Scientist: The target is an effector-binding domain-containing protein from Bradyrhizobium.

Target sequence: MIEPLRVLQTKPQLTAVIPIAVPREDIRKVMGPGLTELKAAVAAQNVVVTGPWFTHHVRNPGEIFDFEICLPVATLVAPVNRVKPGQRPAMNIVQTTYHGGYEGLGGAWEEFIGMIRAAGHRTVDGLYEAYAVGPEASADPKAWRTVLSKELVEV

Starting minibinder: SKKEEKKIEKEIAKEGLELLEKKDLEPEEVFEKLIKKFGKAAKKIKKKFGGYDGYLFEYNIKAYFKILLKN

Folding the sequences together gives this model.
């Protein structure tokens, strides 16, 4: 289930990122190793993590997943291997929170996009998916929280 | 019952962690073995990480198994 739509303005957020572009069928091979590499690099540089990790898809997912694995940080990382410093800029966004297991995320996005369209908002291609509460916090998927966001087109 | 389901899930978590940590197996192979032994109960756990299939990875699975055993 998803919550009612929220419209809000975000603050700038420093990130450490790994950019990835792969066919849809390869996503399962790259996500885990990518997150592990990102966390290890941030820890090795003693950079402080300031929030849950998220993915930033530079265009809506399709046959190709073109995205960044992102970790919010207090200070910039130095580049190492695939790991790069980044920043999520201040944005106007439309947002919801999905409650449930990850098998329901596809349906949650469909519902969210339908609600955005019904509300008359125009959005930038691409999306953000933040893993606020996951399996590290609870064995009950009803307690898991995934934050779904899209950037609004400036009016 | 929920008590019986929870007991089976703890057994799955214990064996799953052994496979991940001591045998250094990939998450897909871990669940192939768990499903062979525990059937539907292991399949139900694997399904929680579905979506784009990108959520079935060692960090998530290890975290999940650890929290199951903690409770």
């Amino acid at each position: 289930m998803i919550e009612p739509l929220r419209v809000l303005q975000t603050k700038p957020q420093l990130t450490a990122v790994i950019p990835i572009a792969v066919p849809r069928e390869d996503i399962r091979k790259v996500m885990g190793p990518g997150l592990t590499e990102l966390k290890a690099a941030v820890a090795a540089q003693n950079v402080v993590v300031t929030g849950p990790w998220f993915t930033h898809h530079v265009r809506n997912p399709g046959e190709i997943f073109d995205f960044e694995i992102c970790l919010p940080v207090a200070t910039l990382v130095a580049p190492v291997n695939r790991v790069k410093p980044g920043q999520r800029p201040a944005m106007n966004i439309v947002q919801t929170t999905y409650h449930g297991g990850y098998e329901g995320l596809g349906g949650a996005w469909e519902e969210f996009i339908g609600m955005i369209r019904a509300a008359g908002h125009r959005t930038v291609d691409g999306l953000y998916e933040a893993y606020a509460v996951g399996p590290e916090a609870s064995a009950d998927p009803k307690a898991w929280r995934t934050v779904l966001s899209k950037e609004l087109v400036e009016v | 019952s929920k008590k019986e389901e929870k007991k089976i899930e703890k057994e799955i978590a214990k064996e799953g962690l052994e496979l991940l940590e001591k045998k250094d197996l990939e998450p897909e192979e871990v669940f192939e073995k768990l499903i062979k032994k525990f059937g539907k109960a292991a399949k139900k756990i694997k399904k929680k990480f579905g979506g784009y299939d990108g959520y079935l990875f060692e960090y998530n699975i290890k975290a999940y198994f650890k929290i199951l055993l903690k409770n």

All structures and binding outcomes here are predicted by modelling the two together, not measured.

Would Ala63Ile in the binder be a gain or a loss for binding?

Colleague: A large predicted loss. Ala63, in helix 4, rests against target Glu136, and with isoleucine the binder has no reliable placement. A bulky, beta-branched side chain may fit poorly there.

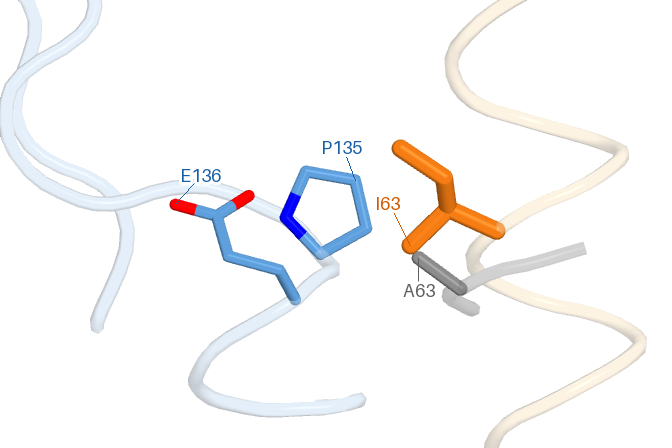
Ala63Ile beside target Pro135 and Glu136, with the old side chain gray, the new one orange and target residues blue. Only one of the repeated predictions is pictured each time, with dashes for its possible hydrogen bonds; the discussion ignores those that don't recur across predictions.

Scientist: Does Gly50Lys compromise binding relative to the parent sequence?

Colleague: Yes, severely, in the prediction. This loop glycine only grazes target Tyr102 and Glu103, yet the candidate cannot be positioned with confidence. The loop may need glycine's small size or backbone freedom.

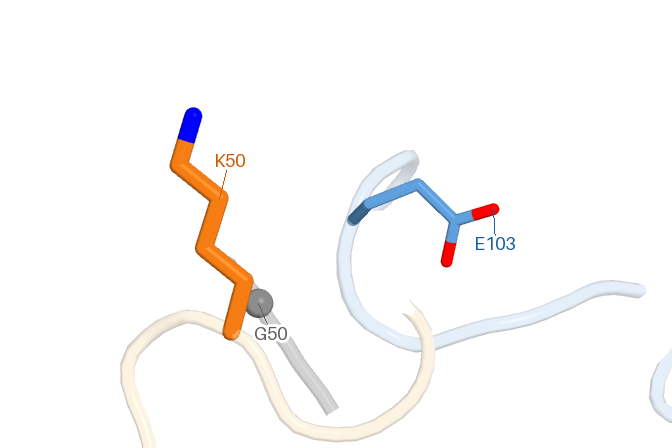
Gly50Lys overlaid on the parent pose, near target Glu103.

Scientist: Evaluate Phe49Met: better binder, worse binder, or equivalent?

Colleague: A worse binder, as modelled. Phe49, in helix 3, nestles against target Tyr102, Pro135 and Trp144. Methionine's contacts are uncertain, but a flexible chain probably matches those rings less well than a flat aromatic does.

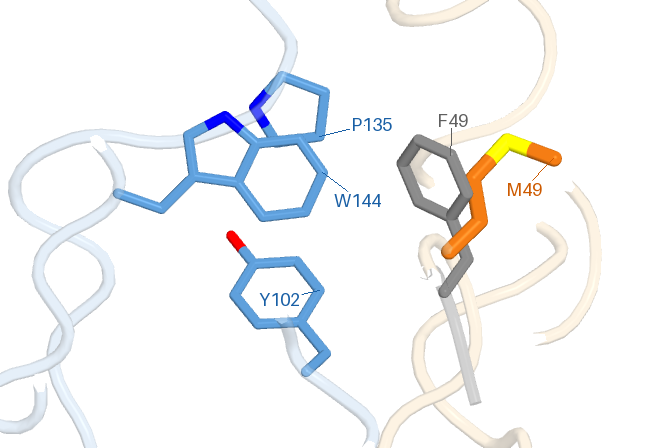
Phe49Met among target Tyr102, Pro135 and Trp144.

Scientist: Is the candidate with Phe49Tyr, Tyr55Trp and Tyr64Phe worth pursuing?

Colleague: No, it is predicted to bind far worse. Besides altering Phe49, it replaces two hydrogen-bonding tyrosines. Loop residue Tyr55 lies against target Tyr102, Leu105 and Tyr131 and bonds to Glu129, while Tyr64 in helix 4 bonds to the backbone of target Ala139. No dependable complex emerges, and the blame cannot be divided.

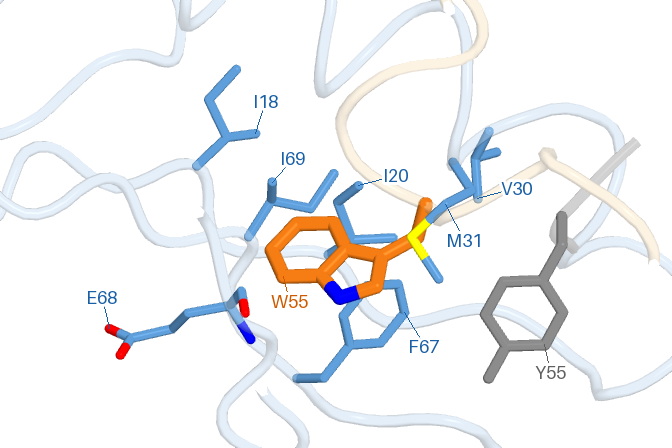
Tyr55Trp overlaid on the parent pose, with target residues including Met31, Phe67 and Ile69.

Scientist: Would Gly50Arg, Asp53Trp and Gly54Met together be a gain or a loss?

Colleague: A large computed loss. All three original loop residues touch the target lightly, Asp53 at Arg28 and Gly54 at Ile27, Arg28 and Met31. The candidate's placement is unresolved; three big side chains may crowd or reshape the loop.

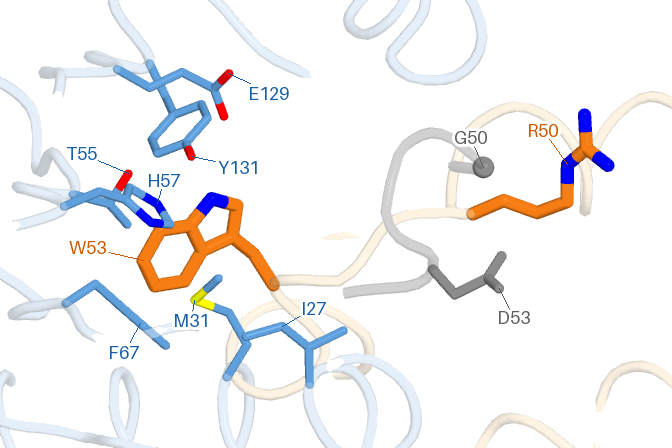
Asp53Trp and Gly50Arg overlaid on the parent pose, with target residues including Ile27, Met31, Glu129 and Tyr131.

Scientist: Do Asp53Ser, Phe57Val and Lys66Arg compromise binding?

Colleague: Yes, predicted binding falls sharply, with no trustworthy pose. Loop residue Phe57 covers target Met31, Gly32 and Trp53, whereas Asp53 makes little contact and Lys66, in helix 4, none that persists. Losing the phenyl ring is the likeliest cause, though it isn't isolated.

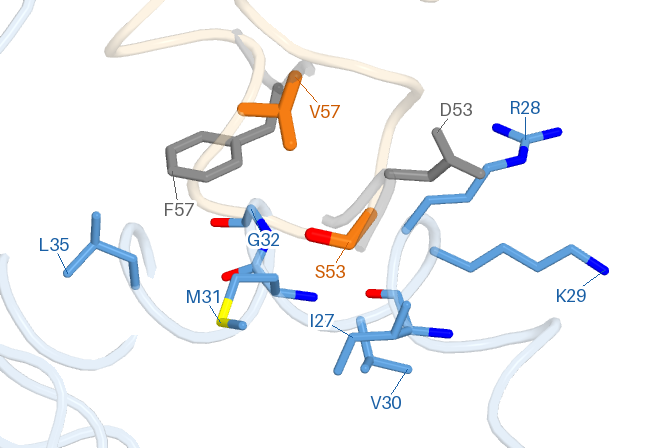
Phe57Val and Asp53Ser overlaid on the parent pose, near target Arg28, Met31, Gly32 and Leu35.

Scientist: How does Gly50Asn rate: better, worse, or equivalent?

Colleague: Far worse, by prediction. Glycine's light touch on target Tyr102 and Glu103 again gives way to an uncertain pose. Asparagine can often adopt glycine-like backbone angles, so its failure alongside lysine suggests there is little room for a side chain.

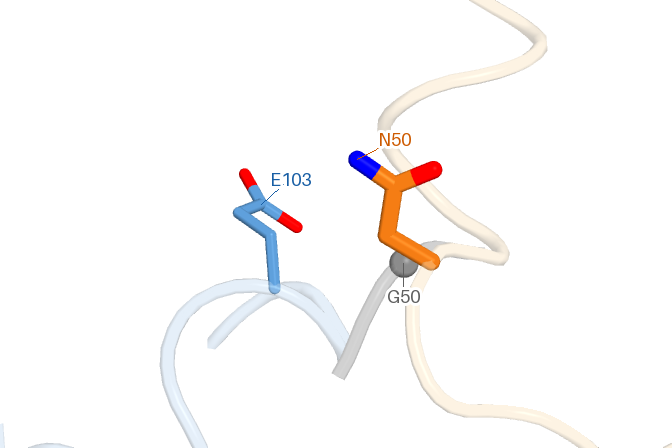
Gly50Asn overlaid on the parent pose, near target Glu103.

Scientist: Is Tyr64Met worth pursuing for binding?

Colleague: No, expected binding is far weaker. Tyr64 fits against target Pro135, Ala139 and Trp144, besides hydrogen-bonding to the Ala139 backbone. Methionine offers neither ring nor hydroxyl, which may be why no convincing complex appears.

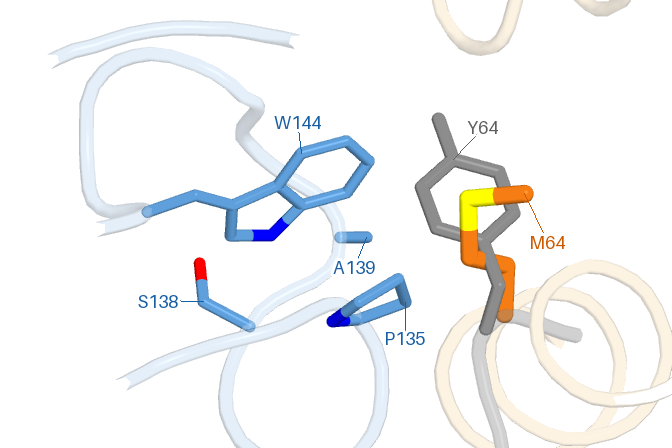
Tyr64Met with target Pro135, Ser138, Ala139 and Trp144.

Scientist: Would Tyr64Phe alone be a gain or a loss?

Colleague: A large modelled loss, with the pose again in doubt. Phenylalanine keeps the ring and drops only the hydroxyl, which suggests that the hydrogen bond to target Ala139 matters greatly.

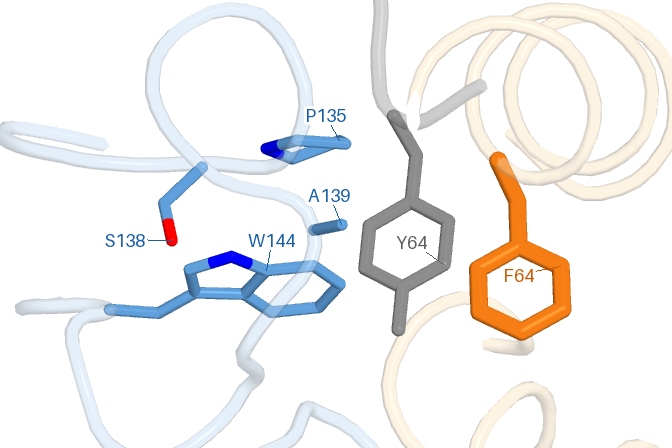
Tyr64Phe with target Pro135, Ser138, Ala139 and Trp144.

Scientist: Does Gly54Ile compromise binding relative to the parent sequence?

Colleague: Yes, it weakens predicted binding. Gly54 skims target Ile27, Arg28 and Met31, and isoleucine's contacts can't be assigned reliably. Despite those partly hydrophobic neighbours, a branched side chain may strain the binder's loop.

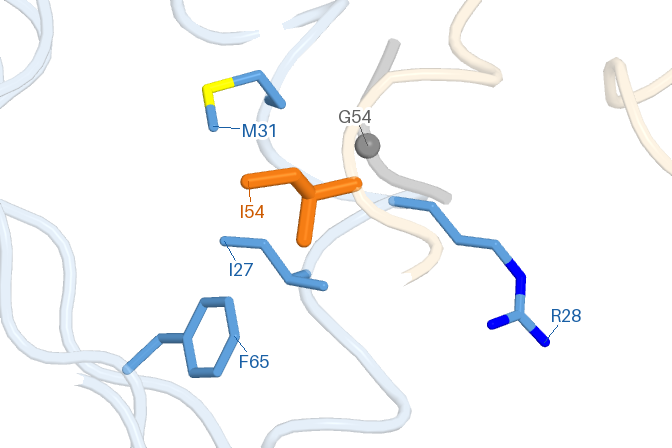
Gly54Ile near target Ile27, Arg28, Met31 and Phe65.

Scientist: Evaluate Glu28Asp, Lys48Ile and Tyr55Pro together: better, worse, or equivalent?

Colleague: About equivalent in the prediction, so the parent sequence stays. Asp28, in helix 2, preserves the salt bridge to target Arg28. Ile48, in helix 3, keeps lysine's backbone hydrogen bond to target Tyr102 and its contact with Pro141 and Trp144. Pro55 still meets target Tyr102 but gives up Leu105, Tyr131 and the Glu129 bond. Elsewhere, binder Leu56 reaches target Arg28, while binder Tyr52 and Leu68 let go of target Phe65 and Ala139. Gains and losses may be cancelling.

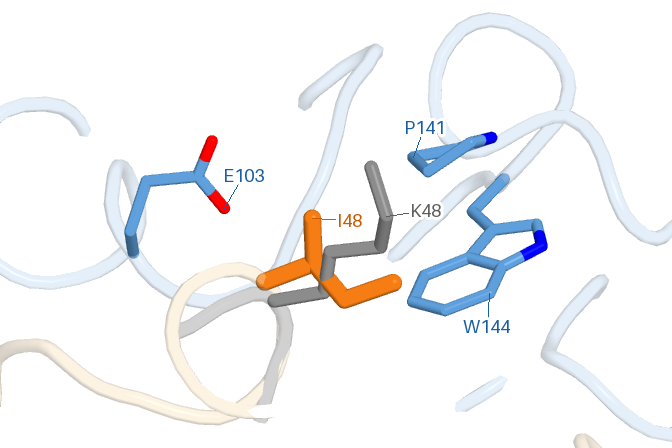
Lys48Ile with target Glu103, Pro141 and Trp144.

Scientist: Is Lys48Ile by itself worth pursuing?

Colleague: Yes, it is predicted to bind far better and becomes the parent sequence. Its backbone now hydrogen-bonds to that of target Glu103 as well as Tyr102, and an uncharged, hydrophobic side chain plausibly suits Pro141 and Trp144 better. Binder Ala63 also picks up target Pro135, although the same Tyr52 and Leu68 contacts disappear. This implies that Glu28Asp, Tyr55Pro or both masked the benefit before; the lost contacts point toward Tyr55Pro.

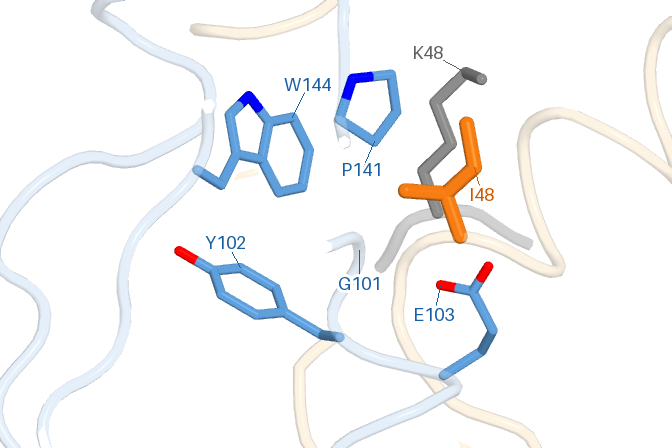
Lys48Ile with target Gly101, Tyr102, Glu103, Pro141 and Trp144.

Scientist: On that parent sequence, would Tyr55Trp, Tyr59Gly and Tyr64Glu be a gain or a loss?

Colleague: A large predicted loss, leaving no credible pose. The tyrosines that bond to target Glu129 and Ala139 both go, as does the helix 4 ring of Tyr59, which leans on target Leu35. Glycine could also loosen that helix. Any of these may contribute.

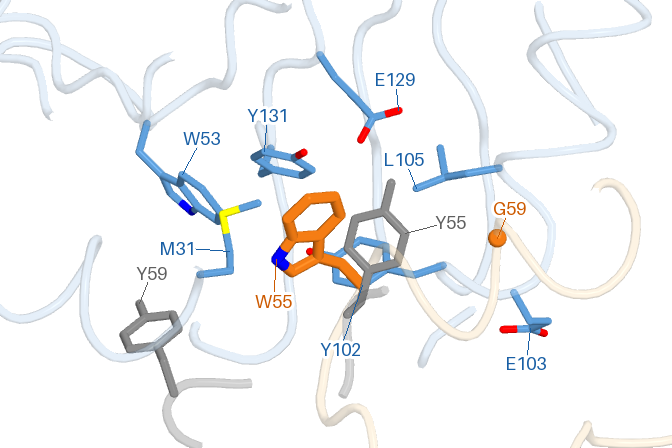
Tyr55Trp and Tyr59Gly with target residues including Trp53, Tyr102, Leu105, Glu129 and Tyr131.

Scientist: Do Ile48Tyr, Ala63Glu and Asn71Gln compromise binding?

Colleague: No, they improve computed binding, and all three enter the parent sequence. Tyr48 retains contact with target Pro141 and Trp144 and the backbone bond to Tyr102, though not the one to Glu103. Glu63 stays against target Glu136 but leaves Pro135, and terminal Gln71, like asparagine, only brushes target Ala139. Binder Phe57 gains target Leu35, and binder Ile67 gains target Glu136.

An aromatic ring against proline and tryptophan is a plausible explanation, but no substitution can be credited alone. Since position 63 accepts glutamate here, isoleucine's problem there may be branching more than size.

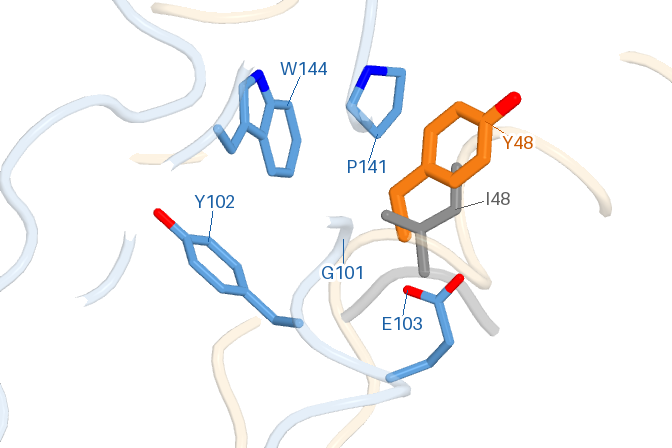
Ile48Tyr with target Gly101, Tyr102, Glu103, Pro141 and Trp144.

Scientist: Evaluate Tyr64Met in this parent sequence: better, worse, or equivalent?

Colleague: Far worse, as modelled. Met64 still touches target Ala139 but loses the hydrogen bond, along with the packing against Pro135 and Trp144. Binder Ile67 and Leu68 gain contact with target Ala137 and Ala139, apparently too little to compensate.

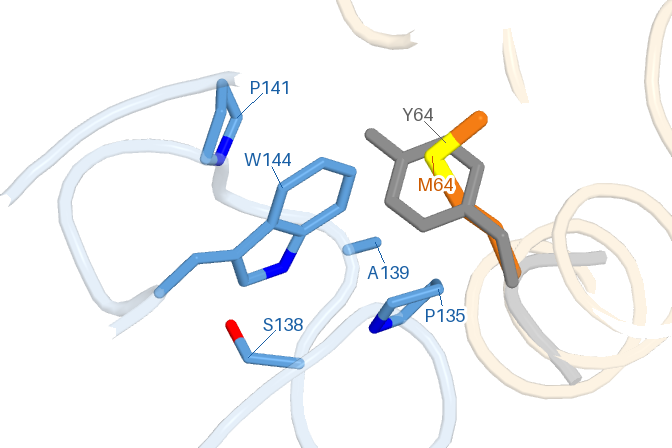
Tyr64Met with target Pro135, Ser138, Ala139, Pro141 and Trp144.

Scientist: Is the Tyr48Arg candidate worth pursuing?

Colleague: No, it is expected to bind far worse. Arg48 keeps the backbone bond to target Tyr102 and still meets Pro141 and Trp144, so its own contacts don't explain the drop. However, binder Tyr55 trades its packing against target Tyr102, Leu105 and Tyr131 for Ile27. Given that lysine also does poorly at position 48, a long, positively charged side chain seems ill suited there.

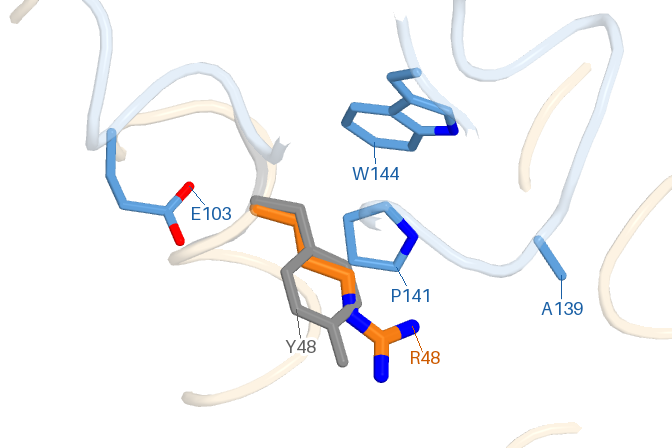
Tyr48Arg with target Glu103, Ala139, Pro141 and Trp144.

Scientist: Which candidate ranks highest overall?

Colleague: The one carrying Lys48Tyr, Ala63Glu and Asn71Gln relative to the start. It is predicted to bind far better than the starting sequence, with a confidently modelled interface.

Its sequence: SKKEEKKIEKEIAKEGLELLEKKDLEPEEVFEKLIKKFGKAAKKIKKYFGGYDGYLFEYNIKEYFKILLKQ

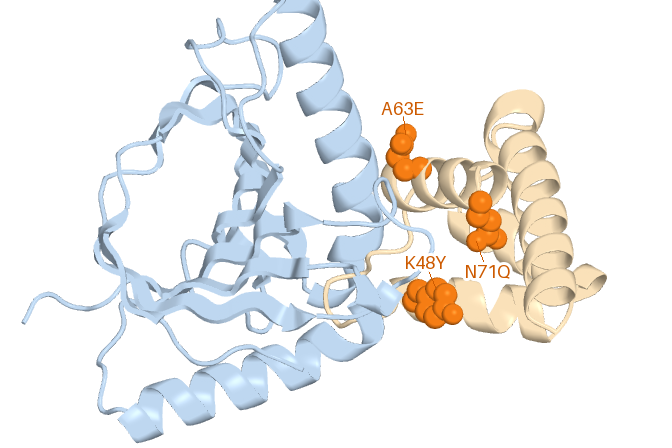
The whole final complex, with the target pale blue, the binder pale orange and the side chains from Lys48Tyr, Ala63Glu and Asn71Gln as orange spheres.

Scientist: What does this target want from a binder?

Colleague: The predictions favor aromatic and hydrophobic side chains around target Tyr102, Pro135, Pro141 and Trp144. On the binder, that means tyrosine or isoleucine at 48, with its backbone bonded to target Tyr102, phenylalanine at 49, and tyrosine at 64, with its hydroxyl available to the target's Ala139 backbone.

They also favor keeping binder Tyr55 by target Glu129, and binder Phe57 and Tyr59 along the target helix bearing Leu35, though that evidence comes only from combined substitutions. Either acidic residue at binder position 28 pairs with target Arg28.

In the binder, the predictions argue against positive charge at 48, isoleucine at 63, methionine in place of the rings at 49 and 64, and losing the hydroxyl at 64. They also favor leaving Gly50 and Gly54 alone, however little those loop residues touch the target.